# Designing a minibinder against the RNA-binding domain of ribonuclease 3

The target is the double-stranded RNA-binding (DRBM) domain of ribonuclease 3 from Geobacter metallireducens.

Target sequence: DFKTEFQEMVQTRFGTAPTYELIATDGPPHDRRFTVIAMVAGKRMGEGAGRSKKEAEQAAARQVLARFAA

The site spans helices and strands. Target residues Phe14, Val40, Met45, Val64 and Phe68 form a hydrophobic patch, with Gly15 and Ala41 in adjoining loops. Its border is mostly positive, formed by Arg13, Lys43, Arg44 and Arg67 alongside the acidic Glu47.

The starting binder is a helical protein of 90 residues: SSEDELSEEGKKKLLELLKNADEPKDVAEVVKAVAKGESLKELRQMKDVVKKYLKEHGKRMSARRKRNGSDIIEFLAALIKEEEKEEAKQ

Here is the predicted structure of the unmutated complex.
């Protein structure tokens, strides 16, 4: 679970917790696409998109995790 | 700031926070401080300050403190990359 892994990484390395912000909703009413940004300390760290807010958050968490070498 | 640079007061504060950054709560204070950087120039200057600090003091630092410094550098790199993307849209 990328959201869980991301939260654990941010807590371990930066002493804080990530948050997410919905920045776009696109597409027709029955086929919406959500775009969220993952934030640390109030700053955008990455973004993701999906067919639900939860899916978009998972994609954002995955993107940010890929940027940080463990 | 309107000067787009890391002030001497900002540099002094960052160095003080780095000196005391042992526990996760201390690292969080550094992260919050560098997140206040508003420009690429300021963020890059902060990153240089942290890098120089680690270079000058790293031999005498615990593994935890060295890791904390490295983590802060990676956080700043991520902020810089996001800001570069935002500026490219203009």
């Amino acid at each position: 679970d990328f959201k869980t892994e991301f939260q654990e990484m941010v807590q371990t390395r930066f002493g804080t917790a990530p948050t997410y912000e919905l920045i776009a909703t696109d597409g027709p009413p029955h086929d919406r696409r959500f775009t969220v940004i993952a934030m640390v300390a109030g700053k955008r760290m990455g973004e993701g998109a999906g067919r639900s807010k939860k899916e978009a958050e998972q994609a954002a968490a995955r993107q940010v995790l890929a940027r940080f070498a463990a | 700031s309107s000067e787009d640079e890391l002030s001497e007061e900002g540099k002094k504060k960052l160095l003080e926070l780095l000196k005391n950054a042992d526990e996760p709560k201390d690292v969080a204070e550094v992260v919050k401080a560098v997140a206040k950087g508003e420009s690429l120039k300021e963020l890059r200057q902060m990153k240089d300050v942290v890098k120089k600090y680690l270079k000058e003091h790293g031999k005498r630092m615990s593994a935890r403190r060295k890791r904390n410094g490295s983590d802060i550098i990676e956080f700043l790199a991520a902020l810089i990359k996001e800001e570069e993307k935002e500026e490219a849209k203009q």

Binder helix 2 lays Val27, Ala28 and Val31 against target Phe14 and Gly15. Helix 4 sets Phe75 and Ala78 on the patch, while its Asp71 and Glu74 pair with target Arg13, Glu82 with target Arg67, and Glu86 with target Arg44.

All structures and effects on binding are computed, not measured. Each round makes several changes to the running best, initially the starting design, and they carry forward only if the prediction improves.

## Round 1

Ala35→Tyr + Asp71→Tyr makes the modelled interaction much weaker. Binder Tyr35 gains packing and a backbone hydrogen bond with target Lys43. Tyr71, however, only rests against target Arg13, giving up the aspartate's salt bridge and its contact with target Phe14, and binder Ala28 leaves target Gly15. A bulky ring may be a poor substitute for a short polar group beside the arginine, though either tyrosine could be responsible.

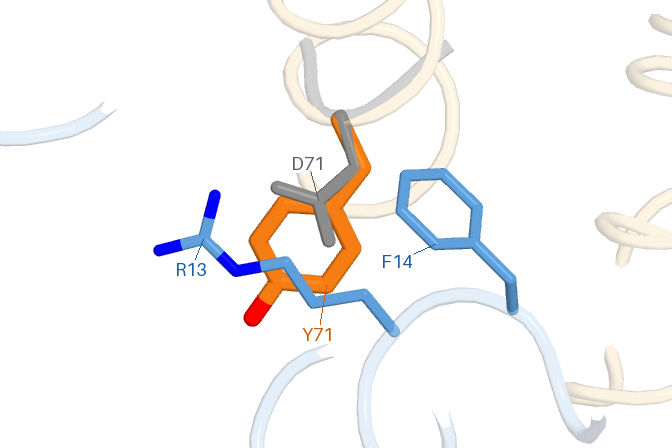
Asp71→Tyr beside target Arg13 and Phe14, with the old side chain gray, the new one orange and target residues blue. Dashes in these pictures mark polar contacts in a single prediction; the text goes by what most predictions agree on, which may be fewer bonds.

## Round 2

With Pro24→Phe + Ala35→Leu + Ala78→Gln, the modelled interaction weakens sharply. Binder Pro24 and Ala35 originally only graze the target, whereas Ala78 sits against target Phe68. The variant has no reliable predicted placement, so its contacts are unknown. A polar amide at 78 plausibly suits the hydrophobic patch poorly, but the other changes cannot be excluded.

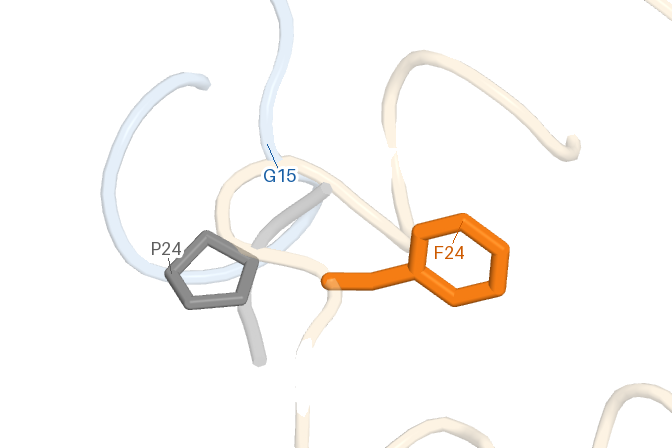
Pro24→Phe near target Gly15, with the variant overlaid on the earlier design's pose.

## Round 3

Asp71→Glu + Glu74→Trp + Leu79→Ile gives a far weaker modelled interaction. Binder Glu71 keeps the salt bridge to target Arg13, and Ile79 still meets target Lys43. Trp74 trades its predecessor's bridge to Arg13 for broad contact with target Met9, Phe14, Met45, Val64 and Phe68. Meanwhile, binder Ala78 loses target Phe68, and Glu82 approaches the like-charged target Glu47. The added hydrophobic contact apparently fails to repay what is disturbed.

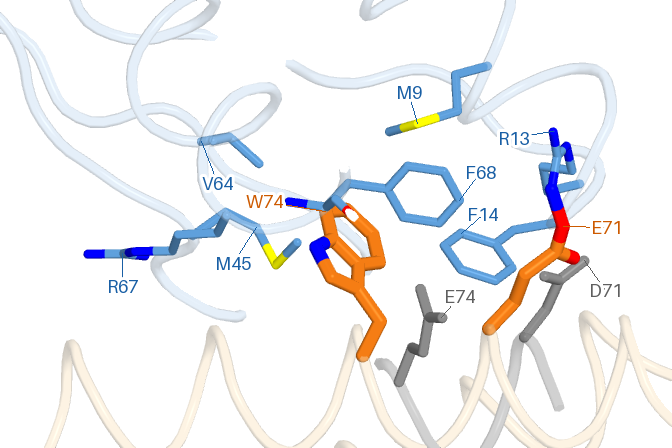
Glu74→Trp + Asp71→Glu among target Met9, Arg13, Phe14, Met45, Val64 and Phe68.

## Round 4

After Pro24→Phe + Phe75→Leu, the modelled interaction is much weaker. In the running best, binder Phe75 spans target Phe14, Val40 and Met45, while the variant cannot be placed with confidence. Leucine may be too small to fill that space. However, phenylalanine at 24 also appears in round 2 and remains a suspect.

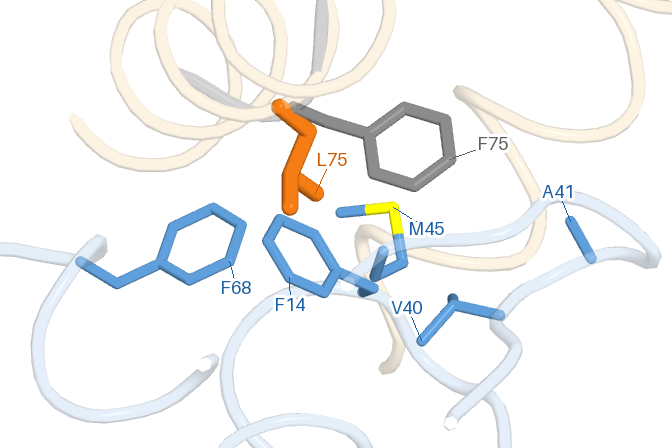
Phe75→Leu, superimposed on the earlier pose, with target Phe14, Val40, Met45 and Phe68.

## Round 5

Val31→Tyr + Asp71→Gly greatly weakens the modelled interaction. Both original binder residues touch target Phe14, and Asp71 also pairs with target Arg13. No dependable arrangement emerges for the variant. Tyrosine could crowd the space that valine fits, while glycine removes the polar side chain and may loosen helix 4.

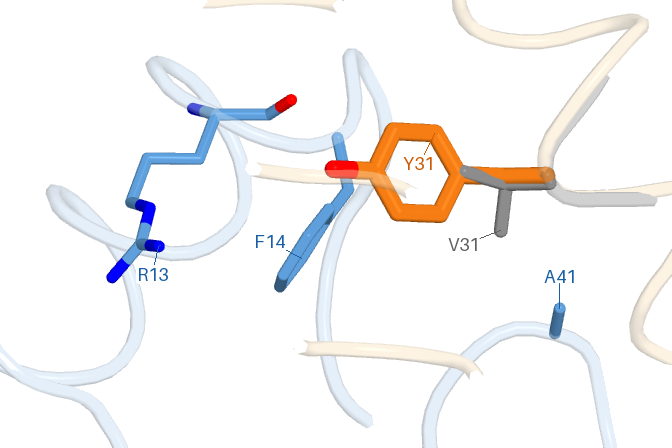
Val31→Tyr near target Arg13, Phe14 and Ala41, overlaid on the earlier pose.

## Round 6

Ala35→Gly + Asp71→Ala + Lys89→Phe leaves the modelled interaction far weaker. Binder Gly35 gains a backbone hydrogen bond to target Lys43, and Phe89 removes a positive charge near target Arg44 without finding a lasting contact. Ala71 still touches target Arg13 and Phe14 but offers no polar group. Binder Ala78 and Glu82 also lose target Phe68 and Met45, respectively. These losses seem to outweigh the gains.

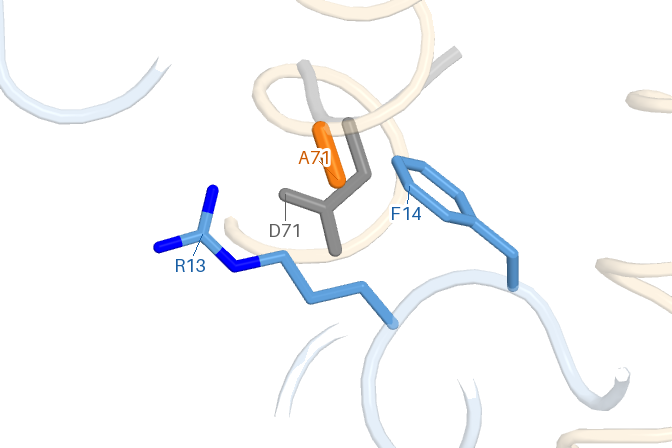
Asp71→Ala next to target Arg13 and Phe14.

## Round 7

With Asp71→Asn + Glu74→Asp + Lys85→Glu, the modelled interaction gets stronger, and this variant becomes the running best. Binder Asn71 replaces a salt bridge to target Arg13 with a hydrogen bond, while Asp74 preserves its own bridge and now lies against that arginine. At binder position 85, a like-charge encounter with target Arg67 becomes a salt bridge. Binder Ala28 also gains a backbone hydrogen bond with target Phe14.

Turning repulsion into attraction is the simplest explanation, although the charge reversal is not tested alone. Position 71 evidently need not be charged in this setting.

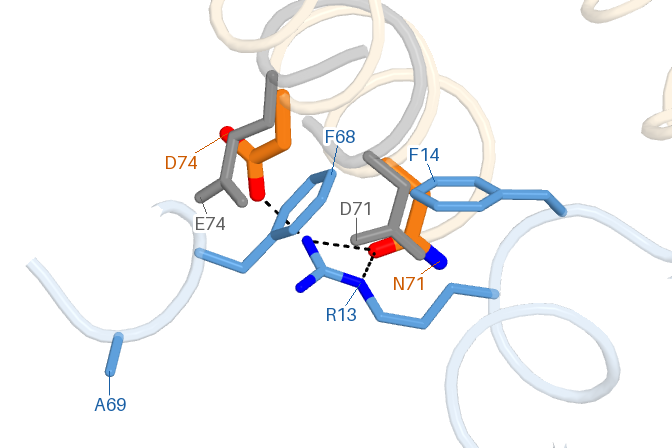
Asp71→Asn + Glu74→Asp with target Arg13, Phe14 and Phe68.

## Round 8

Asn71→Trp + Phe75→Ala makes the modelled interaction much weaker than that of the new running best. The changes remove the binder amide that bonds to target Arg13 and the ring that covers target Phe14, Val40 and Met45. The resulting placement is uncertain, but a cavity at the centre and excess bulk beside it are both plausible.

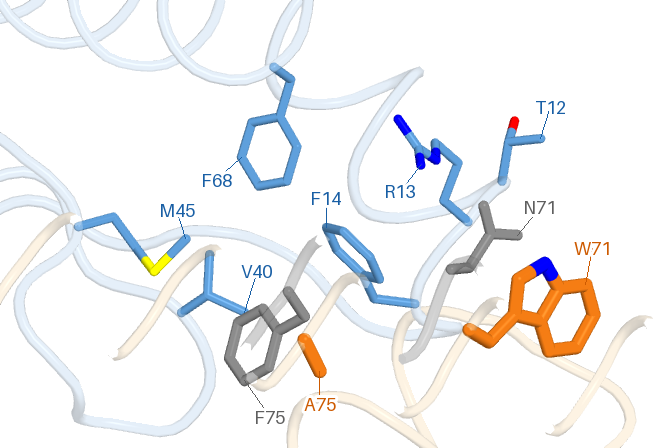
Phe75→Ala + Asn71→Trp, laid onto the earlier pose, with target Arg13, Phe14, Val40 and Met45.

## Round 9

Val27→Asp + Asp74→Leu produces a far weaker modelled interaction. Binder Asp27 only brushes target Phe14, where valine makes firm contact. Leu74 retains target Phe68 but loses Arg13, and binder Asn71 also loses its hydrogen bond to that arginine. The chemistry appears mismatched at both positions, with a charge facing an aromatic ring and a hydrocarbon facing a charge.

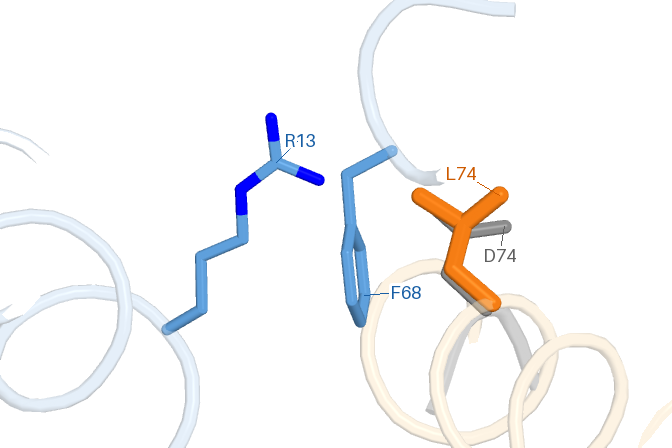
Asp74→Leu with target Arg13 and Phe68.

## Round 10

Following Ala35→Gly + Asp74→Gln, the modelled interaction weakens greatly. Glycine gives up the alanine's packing against target Ala41. Binder Gln74 makes a hydrogen bond to target Arg13 in place of the salt bridge, while Asn71 loses its bond to target Arg13 and its contact with target Phe14. Together with round 9, this suggests that an acid at 74 helps organize the contacts around the arginine.

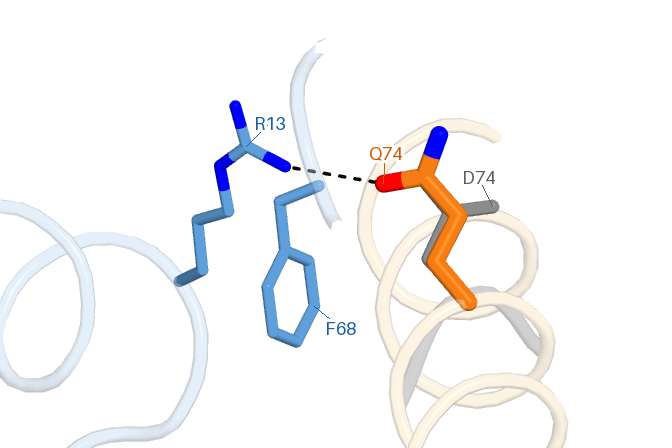
Asp74→Gln beside target Arg13 and Phe68.

## Round 11

Pro24→Leu + Val31→Glu + Leu79→Tyr results in a much weaker modelled interaction. In the running best, binder Val31 touches target Phe14, and Leu79 lies against target Lys43 and Met45. The variant's geometry is too uncertain to compare. Burying a carboxylate beside the target's ring could be costly, as could fitting a tyrosine into the leucine's space.

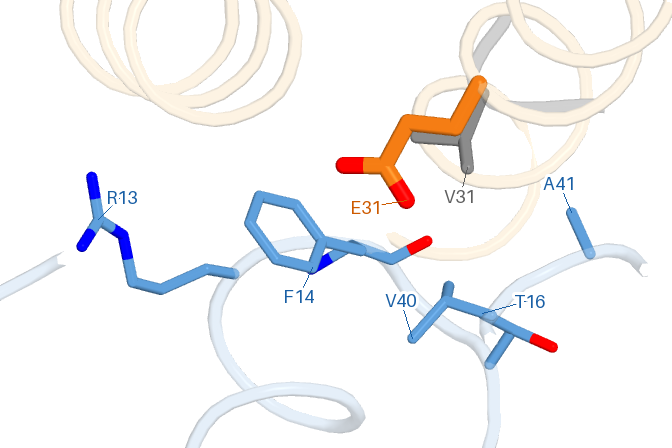
Val31→Glu, superimposed on the earlier pose, near target Phe14, Val40 and Ala41.

## Round 12

Ala78→Val + Glu85→Asp strengthens the modelled interaction, and both changes enter the running best. Binder Ala78 reaches only target Phe68, whereas valine also reaches Met45 and Arg67. Binder Asp85 maintains the salt bridge to target Arg67, and Glu82 gains packing against the same residue. Better filling of the patch by a slightly larger hydrophobic group is the likely reason, though the shorter acid may contribute.

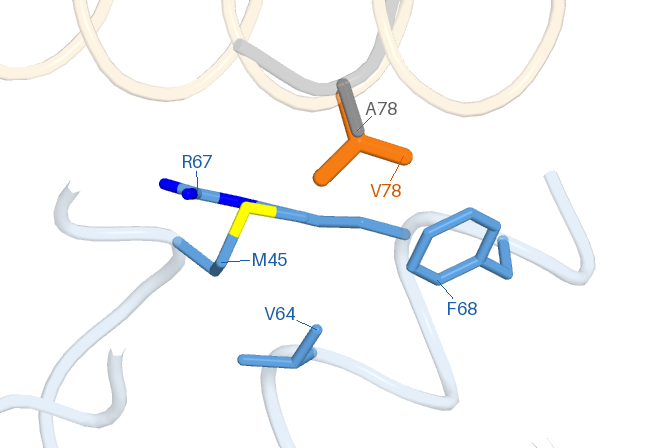
Ala78→Val among target Met45, Val64, Arg67 and Phe68.

## Round 13

With Pro24→Leu + Asp85→Glu, the modelled interaction stays about the same, so neither change is kept. Binder Leu24 settles against target Phe14 and Gly15, which proline only skims, while Asp74 loses packing against target Arg13. Either acid at 85 pairs with target Arg67. Charge therefore seems more important there than length, which indirectly supports valine as the source of the preceding gain.

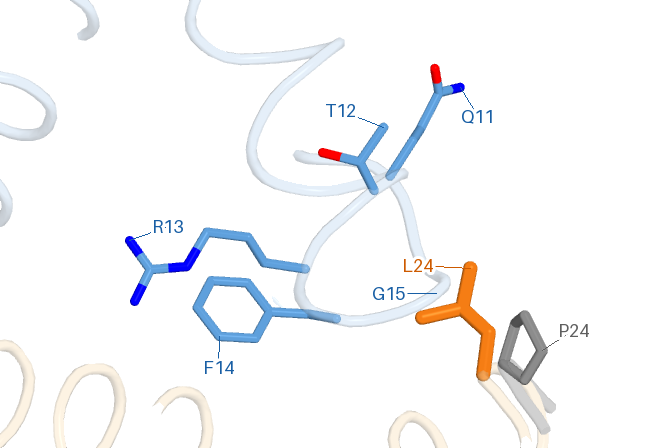
Pro24→Leu near target Arg13, Phe14 and Gly15.

## Round 14

Lys81→Glu + Glu82→Phe + Lys89→Arg leaves the modelled interaction essentially unchanged, and the running best stands. Binder Phe82 gives up salt bridges to target Arg44 and Arg67 but retains the packing and extends it to Gly46. Binder Glu81 now pairs with target Arg67, and Glu83 with target Arg44, so neighbouring acids may compensate. Binder Arg89 pairs with target Glu47, as Lys89 does in the running best.

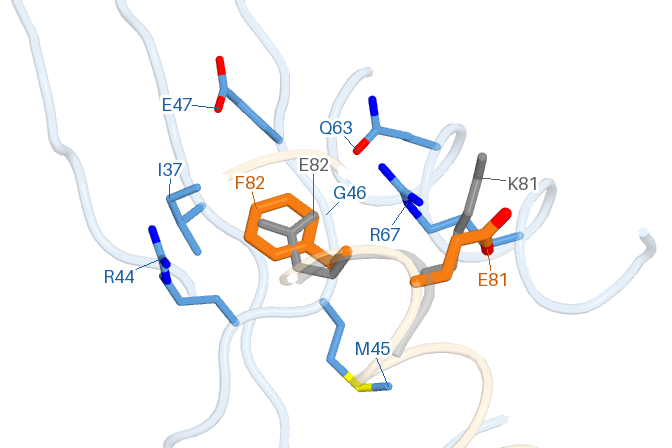
Glu82→Phe + Lys81→Glu with target Arg44, Met45, Gly46 and Arg67.

## Round 15

After Pro24→Val + Ala35→His + Phe75→Leu, the modelled interaction gets far weaker. Binder Leu75 keeps target Phe14 and Met45 but no longer reaches Val40. Although Val24 gains contact with target Phe14 and Gly15, binder Val31 and Ala28 lose theirs. His35 makes a backbone hydrogen bond to target Lys43 as binder Gly37 loses its own. The echo of round 4 suggests that leucine underfills the centre, although neither round isolates it.

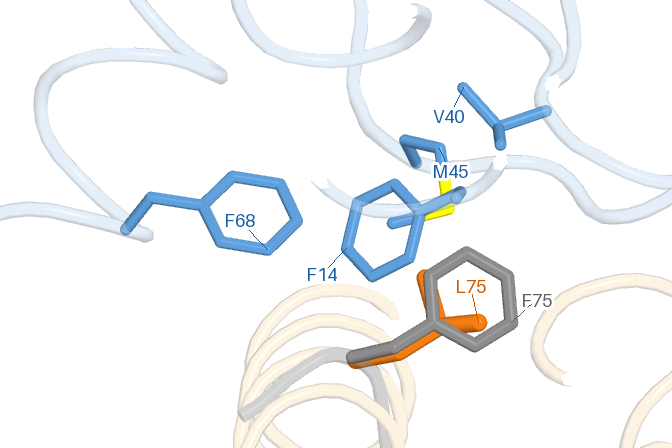
Phe75→Leu among target Phe14, Val40, Met45 and Phe68.

## Round 16

Glu38→Gln + Phe75→Asp + Glu82→Asp weakens the modelled interaction severely, and no trustworthy complex is predicted. Binder Glu38 is peripheral, whereas Glu82 bridges target Arg44 and Arg67, a reach that aspartate might lack. The likeliest cause is nevertheless Asp75, which substitutes a small charged group for the ring covering the hydrophobic patch.

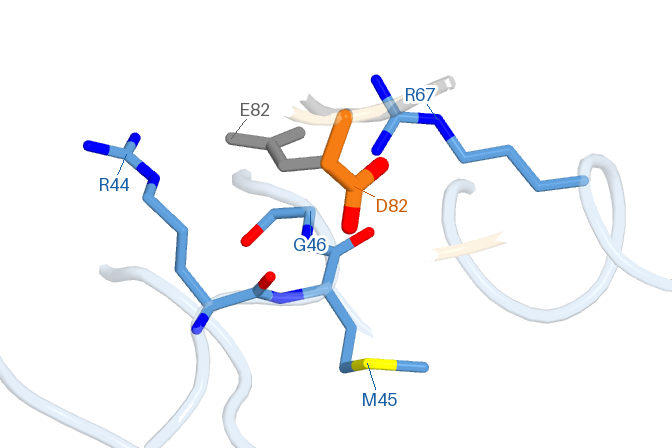
Glu82→Asp, overlaid on the earlier pose, with target Arg44, Met45, Gly46 and Arg67.

## Round 17

Pro24→Leu + Glu82→Phe has little effect on the modelled interaction and is not retained. Binder Leu24 again meets target Phe14 and Gly15, but Val27 loses its contact with that ring. Phe82 again trades salt bridges for contact with target Gly46, while binder Glu83 picks up target Arg44. The acid introduced at 81 in round 14 thus appears unnecessary for tolerating phenylalanine here.

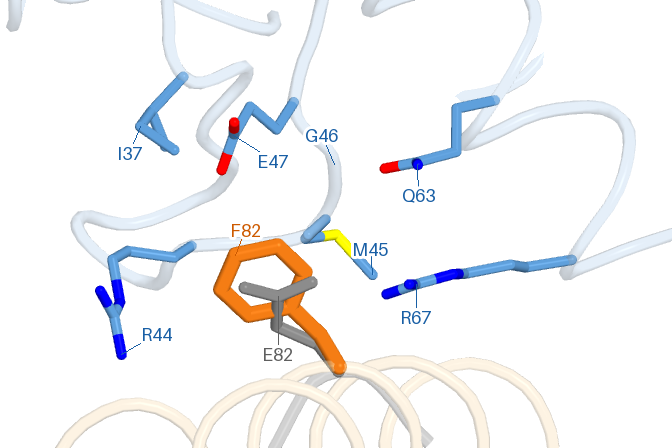
Glu82→Phe beside target Arg44, Met45, Gly46 and Arg67.

## Round 18

With Lys81→Leu + Asp85→Glu + Lys89→Arg, the modelled interaction holds roughly steady, leaving the running best in place. Binder Leu81 and Glu85 preserve the packing and salt bridge, respectively, with target Arg67. Arg89 exchanges a bridge to target Glu47 for proximity to the positive target Arg44. Binder Glu82 and Glu86 lose some packing, but Glu86 also escapes the like charge of target Glu47. These effects may be small or may cancel.

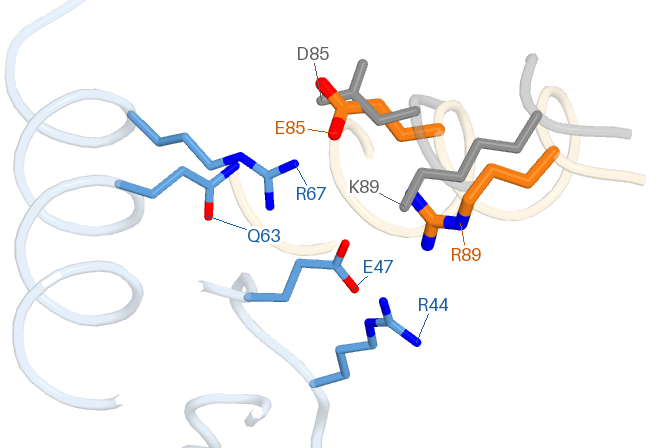
Lys89→Arg + Asp85→Glu with target Arg44, Glu47, Gln63 and Arg67.

## The final design

The best design overall comes from round 12. It differs from the start by Asp71→Asn + Glu74→Asp + Ala78→Val + Lys85→Asp, all on helix 4, and has a stronger modelled interaction and a confidently predicted interface.

Final sequence: SSEDELSEEGKKKLLELLKNADEPKDVAEVVKAVAKGESLKELRQMKDVVKKYLKEHGKRMSARRKRNGSNIIDFLAVLIKEEEDEEAKQ

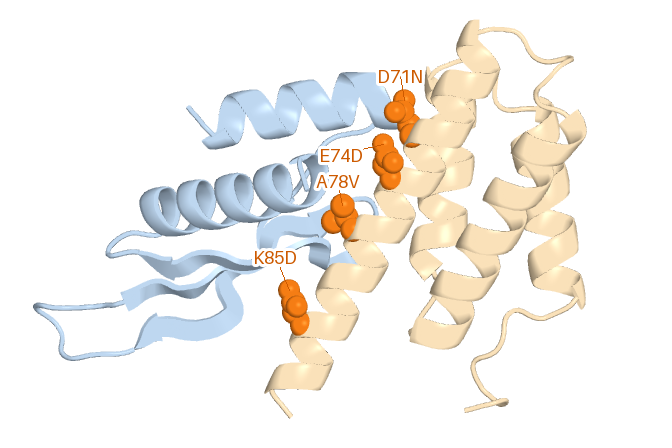
The final complex, with the target pale blue, the binder pale orange and side chains that differ from the start as orange spheres.

## What this target wants from a binder

The predictions favor a closely fitted hydrophobic centre flanked by partners for the target's arginines. Because every round combines changes, the preferences at individual positions are inferences.

At the centre, they favor binder Phe75 over target Phe14, Val40 and Met45, supported by valine at 78 and leucine at 79. Small hydrophobic residues at binder positions 27, 28 and 31 cover target Phe14 and Gly15. On the flanks, target Arg13 is best served by a short polar residue at 71 and an acid at 74, and target Arg67 by either acid at 85. Binder positions 81, 82 and 89 appear more permissive, and 24 accepts leucine without benefit.

The predictions disfavor shrinking or charging binder position 75, placing acids against target Phe14 at 27 or 31, putting large rings or nonpolar residues at 71, and removing the acid at 74. Extra contact appears to be of little use when it disrupts the central packing or the polar links to target Arg13.